Reading a binding site on a helix-turn-helix domain, trial by trial

How does a small antibody domain hold a surface that changes character every few ångströms? One part of this site is helix, lined with asparagines, a serine, a small alanine and a tyrosine. Beside it run loops that carry acidic residues, lysines, and greasy methionine and leucine side chains. A binder here has to meet polar groups, charges and oily patches at once, and each of its loops faces a different mixture.

The target is a helix-turn-helix domain-containing protein from Alistipes, and the binder is a nanobody, a single antibody domain with three binding loops, CDR1, CDR2 and CDR3. Everything below, structures and verdicts alike, is a prediction model's view of the interface, not a laboratory measurement.

Target sequence: MNKKDQVNALISYFSNGNKTAFASKLGLKPQSISNWITRNTFDADLIFSKCEGVSAEWLLTGEGDMLINKTEAQREDSVTERSHIQELTQIIQNQAKVLLEQQRFINTHFPKAMREQISTPPLLDVEKSPDIEHIKD
Starting binder sequence: QVQLVETGGGLVQAGGSLRLSCATSGFTFSESLLGWYRQAPGKERELVASINSNGNAMYADSVKGRFTISRDNAKNTISLEMNSLKPDDTAVYYCNILASRSSANRNWGQGTQVTVSS

Residues are numbered sequentially along each chain, not by an antibody scheme. In the starting model, the binder's L33 (CDR1) lies against A9, S12 and Y13 of the target. N52, N54 and N56 (CDR2) gather around the target's N16, and CDR3, from L98 to R106, runs along the loop from D65 to K70. Each trial changes the running best, which at first is this starting design.

Problem: A99 sits in CDR3. Will the target be bound less tightly after A99P?
Solution: Yes, much less tightly, by prediction. In the running best, A99 nestles against Y13, M66 and L67 of the target. The model settles on no reliable placement for P99, so its new contacts can't be read. Proline is larger than alanine, and a likely reason is that this spot has little room to spare. A99 stays.

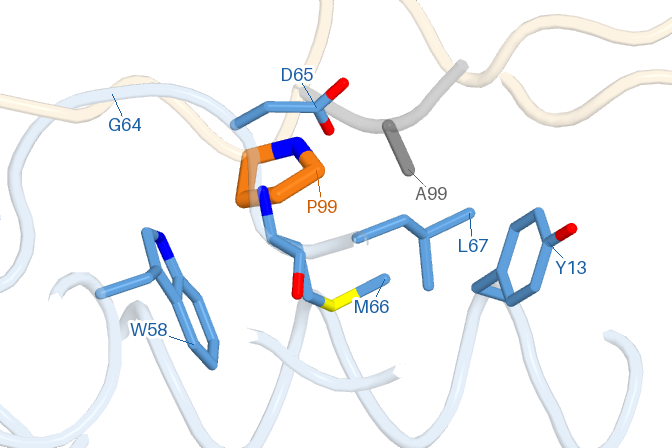
A99P in close-up, with the old side chain gray, the new one orange and target residues Y13, W58, G64, D65, M66 and L67 blue, the variant laid onto the earlier pose. Here and below, any dashes link polar atoms that lie close in one sampled model; the discussion ignores those that don't recur across predictions.

Problem: Position 52 is in CDR2. Tell me whether the N52I variant gains or loses affinity for the target.
Solution: It loses affinity, and the predicted loss is large. The side chain of N52 hydrogen-bonds to the backbone of S12 and to N16. Isoleucine's side chain is purely hydrocarbon and can form neither bond, which probably matters beside such polar neighbors. The variant's own pose is uncertain, and N52 stays.

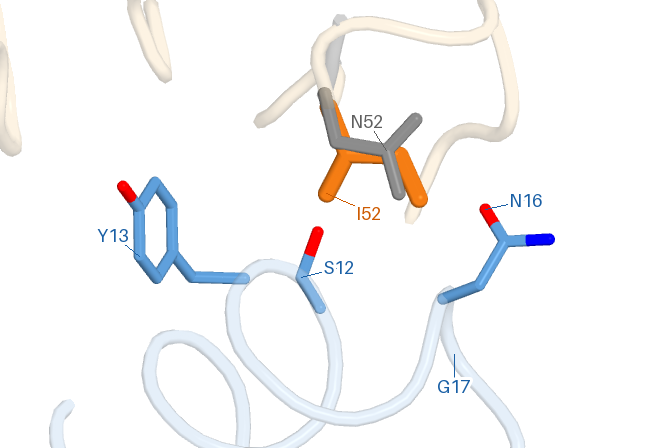
N52I in close-up, laid onto the earlier pose, with target residues S12, Y13, N16 and G17.

Problem: L98 opens the contacting stretch of CDR3. Would you keep the L98N variant or drop it?
Solution: Drop it; binding is predicted to suffer. L98 rests on M1 of the target, and its backbone hydrogen-bonds with the backbone of M66. Asparagine swaps an oily side chain for a polar one, presumably a poorer partner for methionine. No dependable pose comes out for N98, so the fate of the backbone bond is unknown.

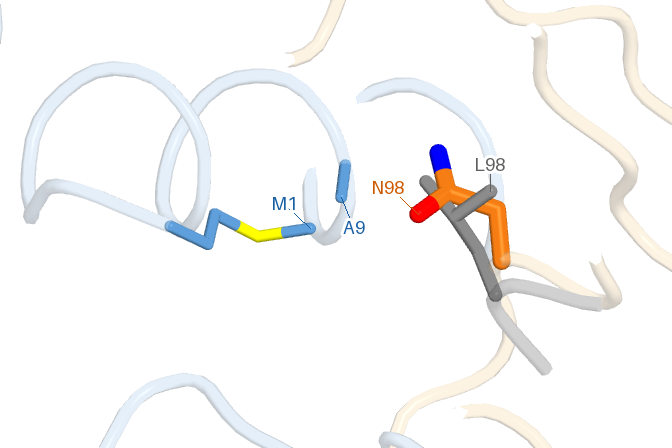
L98N in close-up, laid onto the earlier pose, with target residues M1 and A9.

Problem: Now two mutations together, one in CDR2 and one in CDR3. Hey, N52K/N105S: good idea or bad idea for binding?
Solution: Good idea; affinity is expected to rise. K52 keeps a hydrogen bond to N16, moves its other one from the backbone of S12 to that of Y13, and also lies against Y13. Residue 105 has no steady target contact before or after. Elsewhere S100 gains a hydrogen bond to D65, while L33 loses its touch on A9. Lysine's longer reach may help, but the mutations came as a pair, so neither can take the credit. The pair becomes the running best.

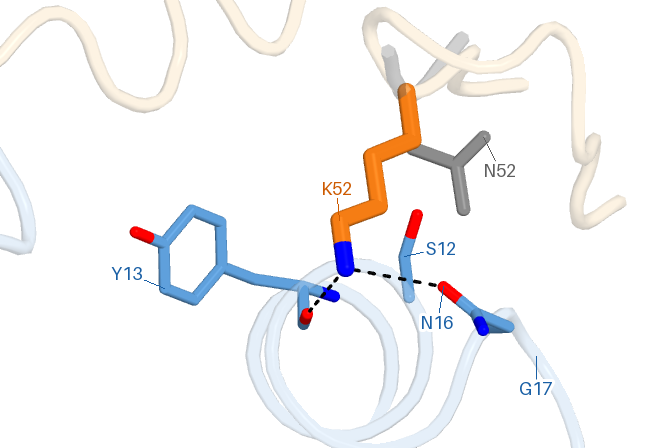
N52K, from the N52K/N105S pair, in close-up with target residues S12, Y13, N16 and G17.

Problem: Take that running best and put asparagine back at 105, leaving K52 in place. Verdict on S105N?
Solution: Detrimental, and strongly so in the model. S105 has no steady contact with the target, and N105 has no trustworthy pose, so the contacts don't explain the drop. What the trial does show is that K52 without S105 falls well short of the pair.

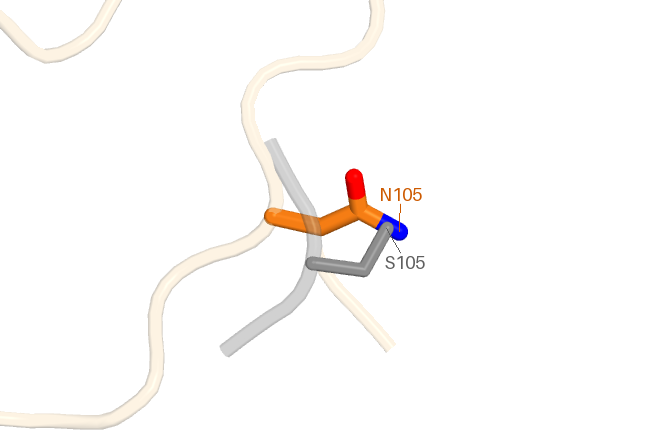
S105N in close-up, where no target residue is near enough to be drawn.

Problem: Now the other half: asparagine returns at 52 while S105 stays. Would the binder bind better or worse after K52N?
Solution: Worse, apparently, though this is again a computed ranking. K52 gives up its hydrogen bonds to N16 and the backbone of Y13, along with its contact on Y13, and nothing firm can be read for N52. Asparagine is polar too, but shorter and uncharged, which may be why it serves less well. Each half of the pair is predicted to need the other.

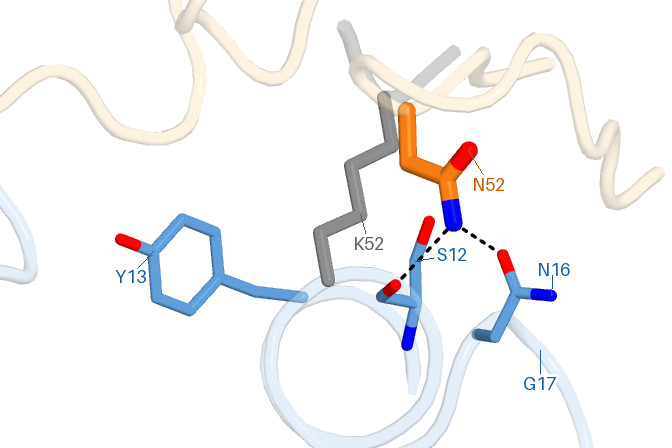
K52N in close-up with target residues S12, Y13, N16 and G17.

Problem: E31 is in CDR1. Will the target be bound less tightly after E31T?
Solution: Yes, far less tightly, the model suggests. E31 forms a salt bridge with the target's K70. Threonine carries no charge, so that attraction can't survive, a plausible cause of the loss. The pose of T31 is itself unsure. E31 stays.

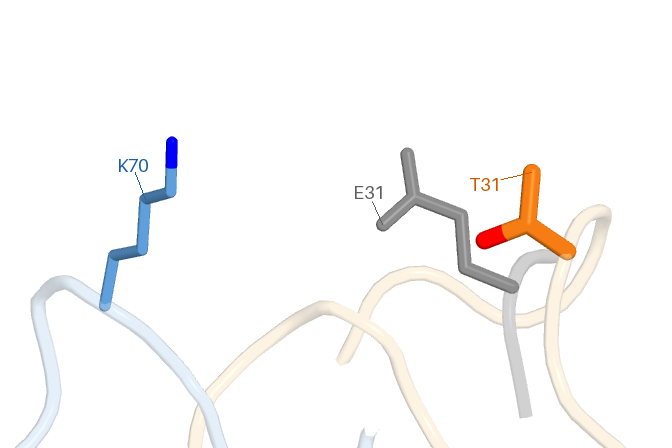
E31T in close-up with target residue K70.

Problem: Position 102 is in the middle of CDR3. Tell me whether the S102P variant gains or loses affinity for the target.
Solution: It gains affinity, with a large predicted improvement. Yet residue 102 does little itself: S102 only grazes D65 and N69, and P102 only N69. The gains are at its neighbors. L33 now meets S12, R101 hydrogen-bonds to Y13, and S103 reaches D65. Proline makes a backbone less flexible, so it may steady the loop, though the contacts can't prove that. P102 joins the running best.

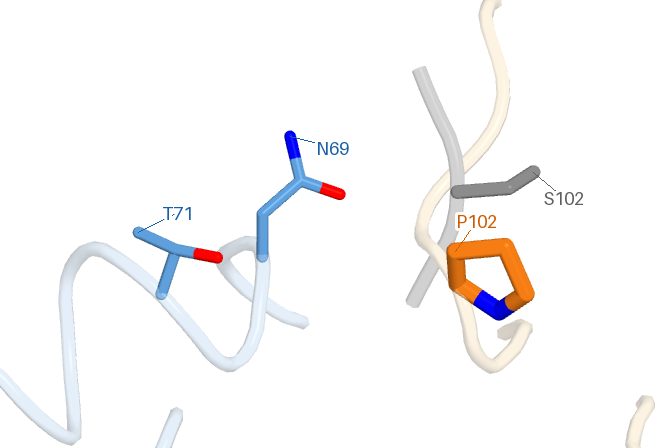
S102P in close-up with target residues N69 and T71.

Problem: Back to CDR1. Would you keep the L33W variant or drop it?
Solution: Drop it; binding is forecast to suffer badly. L33 fits against S12 and Y13, and the model finds no convincing place for W33. Tryptophan is much bulkier than leucine, and the likeliest trouble is lack of space. L33 stays.

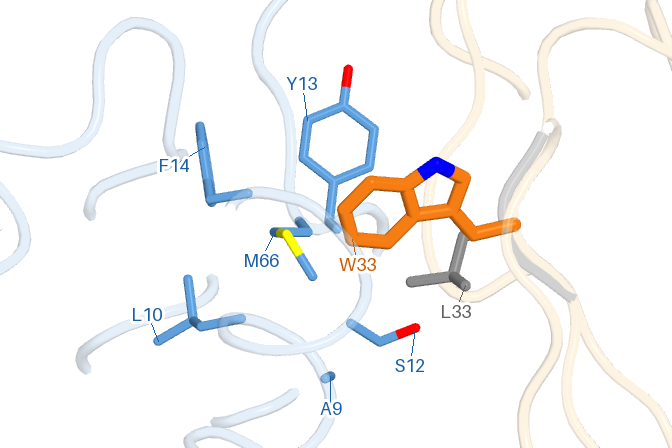
L33W in close-up, laid onto the earlier pose, with target residues A9, L10, S12, Y13, F14 and M66.

Problem: Two mutations again, in CDR2 and CDR3. Hey, K52W/A99V: good idea or bad idea for binding?
Solution: Bad idea; predicted binding drops sharply. K52 had its hydrogen bonds to N16 and the backbone of Y13, and A99 its contacts with Y13, M66 and L67. Neither new residue has a clear pose. Tryptophan gives up lysine's charge, and valine is larger than alanine. Either could hurt, and the trial can't separate them.

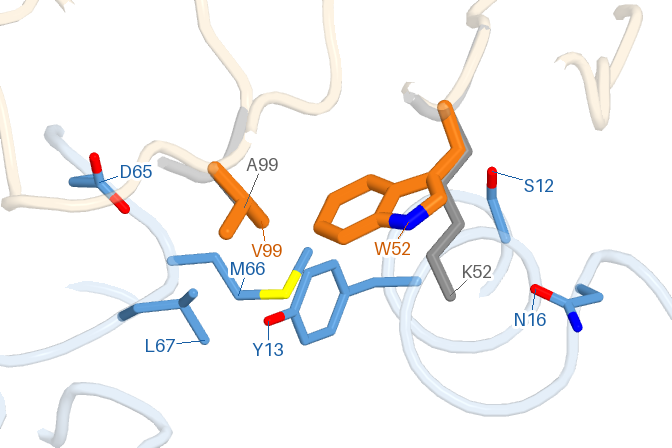
K52W/A99V in close-up, laid onto the earlier pose, with target residues S12, Y13, N16, D65, M66 and L67.

Problem: S100 sits in CDR3. Verdict on S100Y?
Solution: Detrimental, by a wide margin in the prediction. S100 bonds to D65 twice over, with a hydrogen bond from its backbone and another from its side chain. Tyrosine also has a hydroxyl, but on a far larger side chain, and size is the probable obstacle. Y100 has no settled pose, so S100 stays.

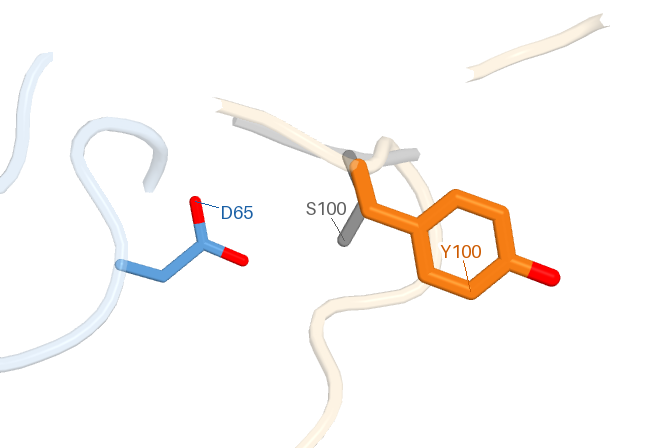
S100Y in close-up with target residue D65.

Problem: R106 lies near the end of CDR3. Would the binder bind better or worse after R106K?
Solution: Neither; it should be similar. R106 touches G64 and hydrogen-bonds to its backbone. K106 keeps the touch and loses the bond, at no visible cost. Both side chains are positively charged, which may be enough here. With no gain predicted, the running best keeps R106.

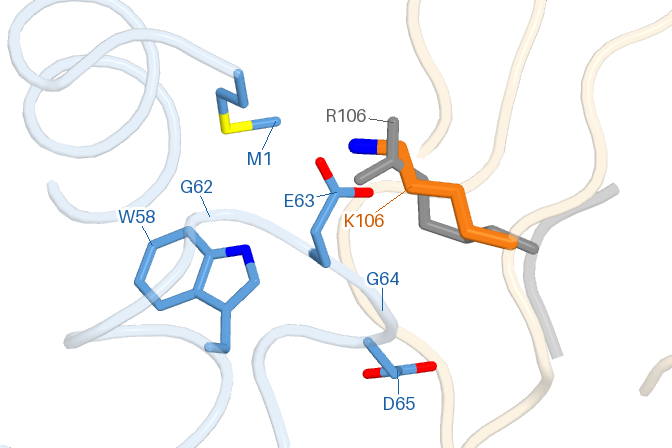
R106K in close-up with target residues M1, W58, G62, E63, G64 and D65.

Problem: Position 100 again, with a smaller change. Will the target be bound less tightly after S100N?
Solution: Yes, much less tightly, according to the model. N100 keeps the backbone hydrogen bond to D65 but loses the side-chain one. Over in CDR2, N56 also loses its hydrogen bond to the backbone of N16. Asparagine is polar, so polarity alone doesn't seem to suffice; its extra size may be the difficulty.

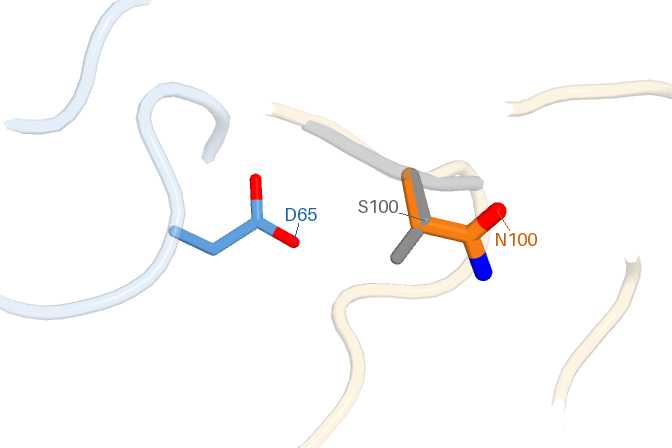
S100N in close-up, the old binder laid onto the new pose, with target residue D65.

Problem: What if the proline at 102 gives way to another small residue? Tell me whether the P102A variant gains or loses affinity for the target.
Solution: It loses affinity, and the computed loss is large. P102 only brushes N69, so lost contact is a poor explanation, and A102 has no firm pose. Alanine leaves the backbone freer than proline does, which fits the idea of a steadied loop without proving it. P102 stays.

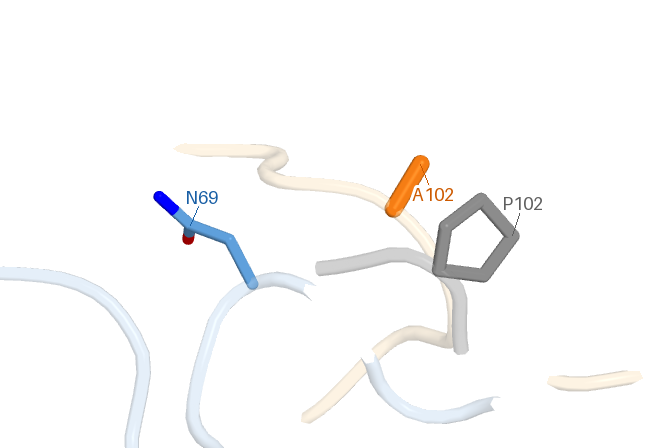
P102A in close-up with target residue N69.

Problem: One mutation in CDR1 and one in CDR3. Would you keep the L33F/S103E variant or drop it?
Solution: Drop it; binding is predicted to suffer heavily. F33 actually touches more of the target than L33 did, adding A9 and M66 to S12 and Y13. But A99 loses Y13 and M66, and E103 only skims D65 and N69, where S103 sat firmly. N56 trades its hydrogen bond to the backbone of N16 for one to that residue's side chain. Glutamate beside D65 sets negative against negative, a likely penalty, but the blame can't be divided between the two.

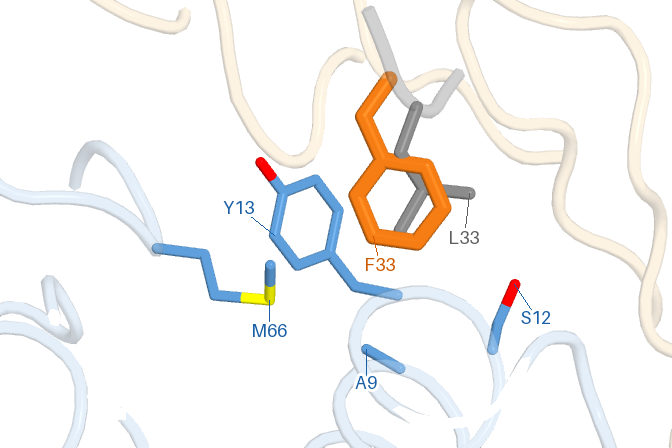
L33F, from the L33F/S103E pair, in close-up with target residues A9, S12, Y13 and M66.

Problem: R101 is a long, charged residue in CDR3. Hey, R101S: good idea or bad idea for binding?
Solution: Bad idea; binding is expected to drop. R101 hydrogen-bonds to Y13 and lies along L67, while S101 has no steady contact with the target. Serine is probably just too short to reach. R101 stays.

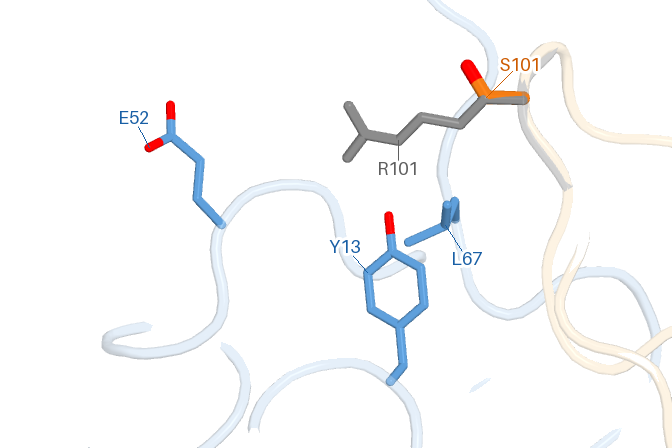
R101S in close-up with target residues Y13, E52 and L67.

Problem: Two neighbors in CDR3 change at once. Verdict on A99L/S100P?
Solution: Detrimental, with a severe predicted loss. A99 held Y13, M66 and L67, and S100 its two hydrogen bonds to D65; neither replacement has a reliable pose. Leucine is bigger than alanine, and proline's side chain can't hydrogen-bond as serine's does. Both changes look costly, but the trial doesn't weigh them separately.

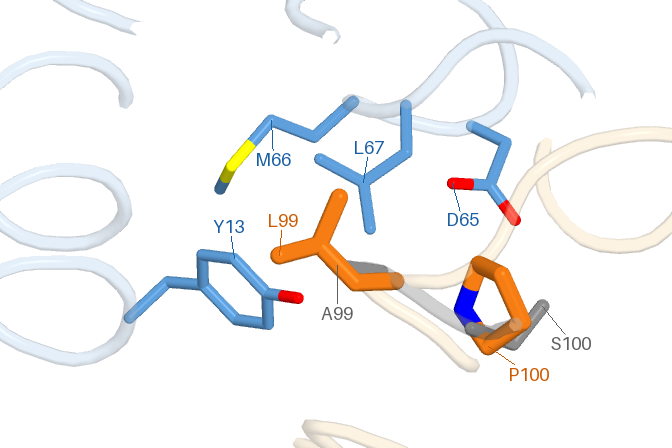
A99L/S100P in close-up, laid onto the earlier pose, with target residues Y13, D65, M66 and L67.

Problem: M58 is at the far end of CDR2's contacts. Would the binder bind better or worse after M58F?
Solution: Better, in the model's ranking. The contacts don't say why: M58 touches N8, I11, S12 and G17, whereas F58 touches only N8. A shorter contact list can evidently accompany a better prediction. F58 joins the running best.

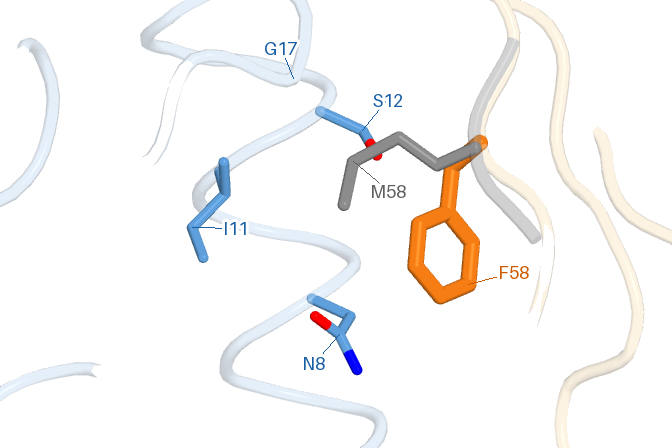
M58F in close-up with target residues N8, I11, S12 and G17.

The last running best is therefore the overall best: the starting design with N52K, M58F, S102P and N105S. It is ranked far above the start, with a confidently predicted interface.

Final binder sequence: QVQLVETGGGLVQAGGSLRLSCATSGFTFSESLLGWYRQAPGKERELVASIKSNGNAFYADSVKGRFTISRDNAKNTISLEMNSLKPDDTAVYYCNILASRPSASRNWGQGTQVTVSS

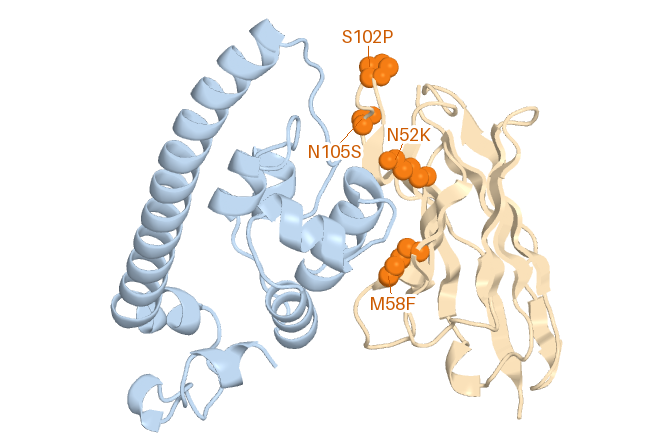
The whole final complex, target pale blue and binder pale orange, with the side chains that differ from the start as orange spheres.

So what does this target want from a binder? The predictions favor a close fit in CDR3. Position 99 calls for something as small as alanine against Y13, M66 and L67; every larger residue tried there fares badly, though only proline was tried alone. Position 100 favors serine, small and able to hydrogen-bond to D65. Position 98 prefers an oily side chain near M1, and 101 a long one that reaches L67. At 106, arginine and lysine do equally well. Proline is favored at 102 but not at 99, so its value depends on the exact position.

In CDR2, position 52 favors lysine, which reaches N16 and Y13, but only together with serine at 105. Phenylalanine is favored at 58 for reasons the contacts leave open. In CDR1, leucine suits position 33 and tryptophan does not; phenylalanine remains unresolved, having been tried only alongside S103E. A negative charge at 31 is favored too, where it can pair with K70.

What should a designer avoid? Bulk at 99 and 100, an oily side chain at 52, and probably added negative charge beside D65. And don't judge a mutation by counting its contacts: some of the largest predicted shifts come from residues that hardly touch the target.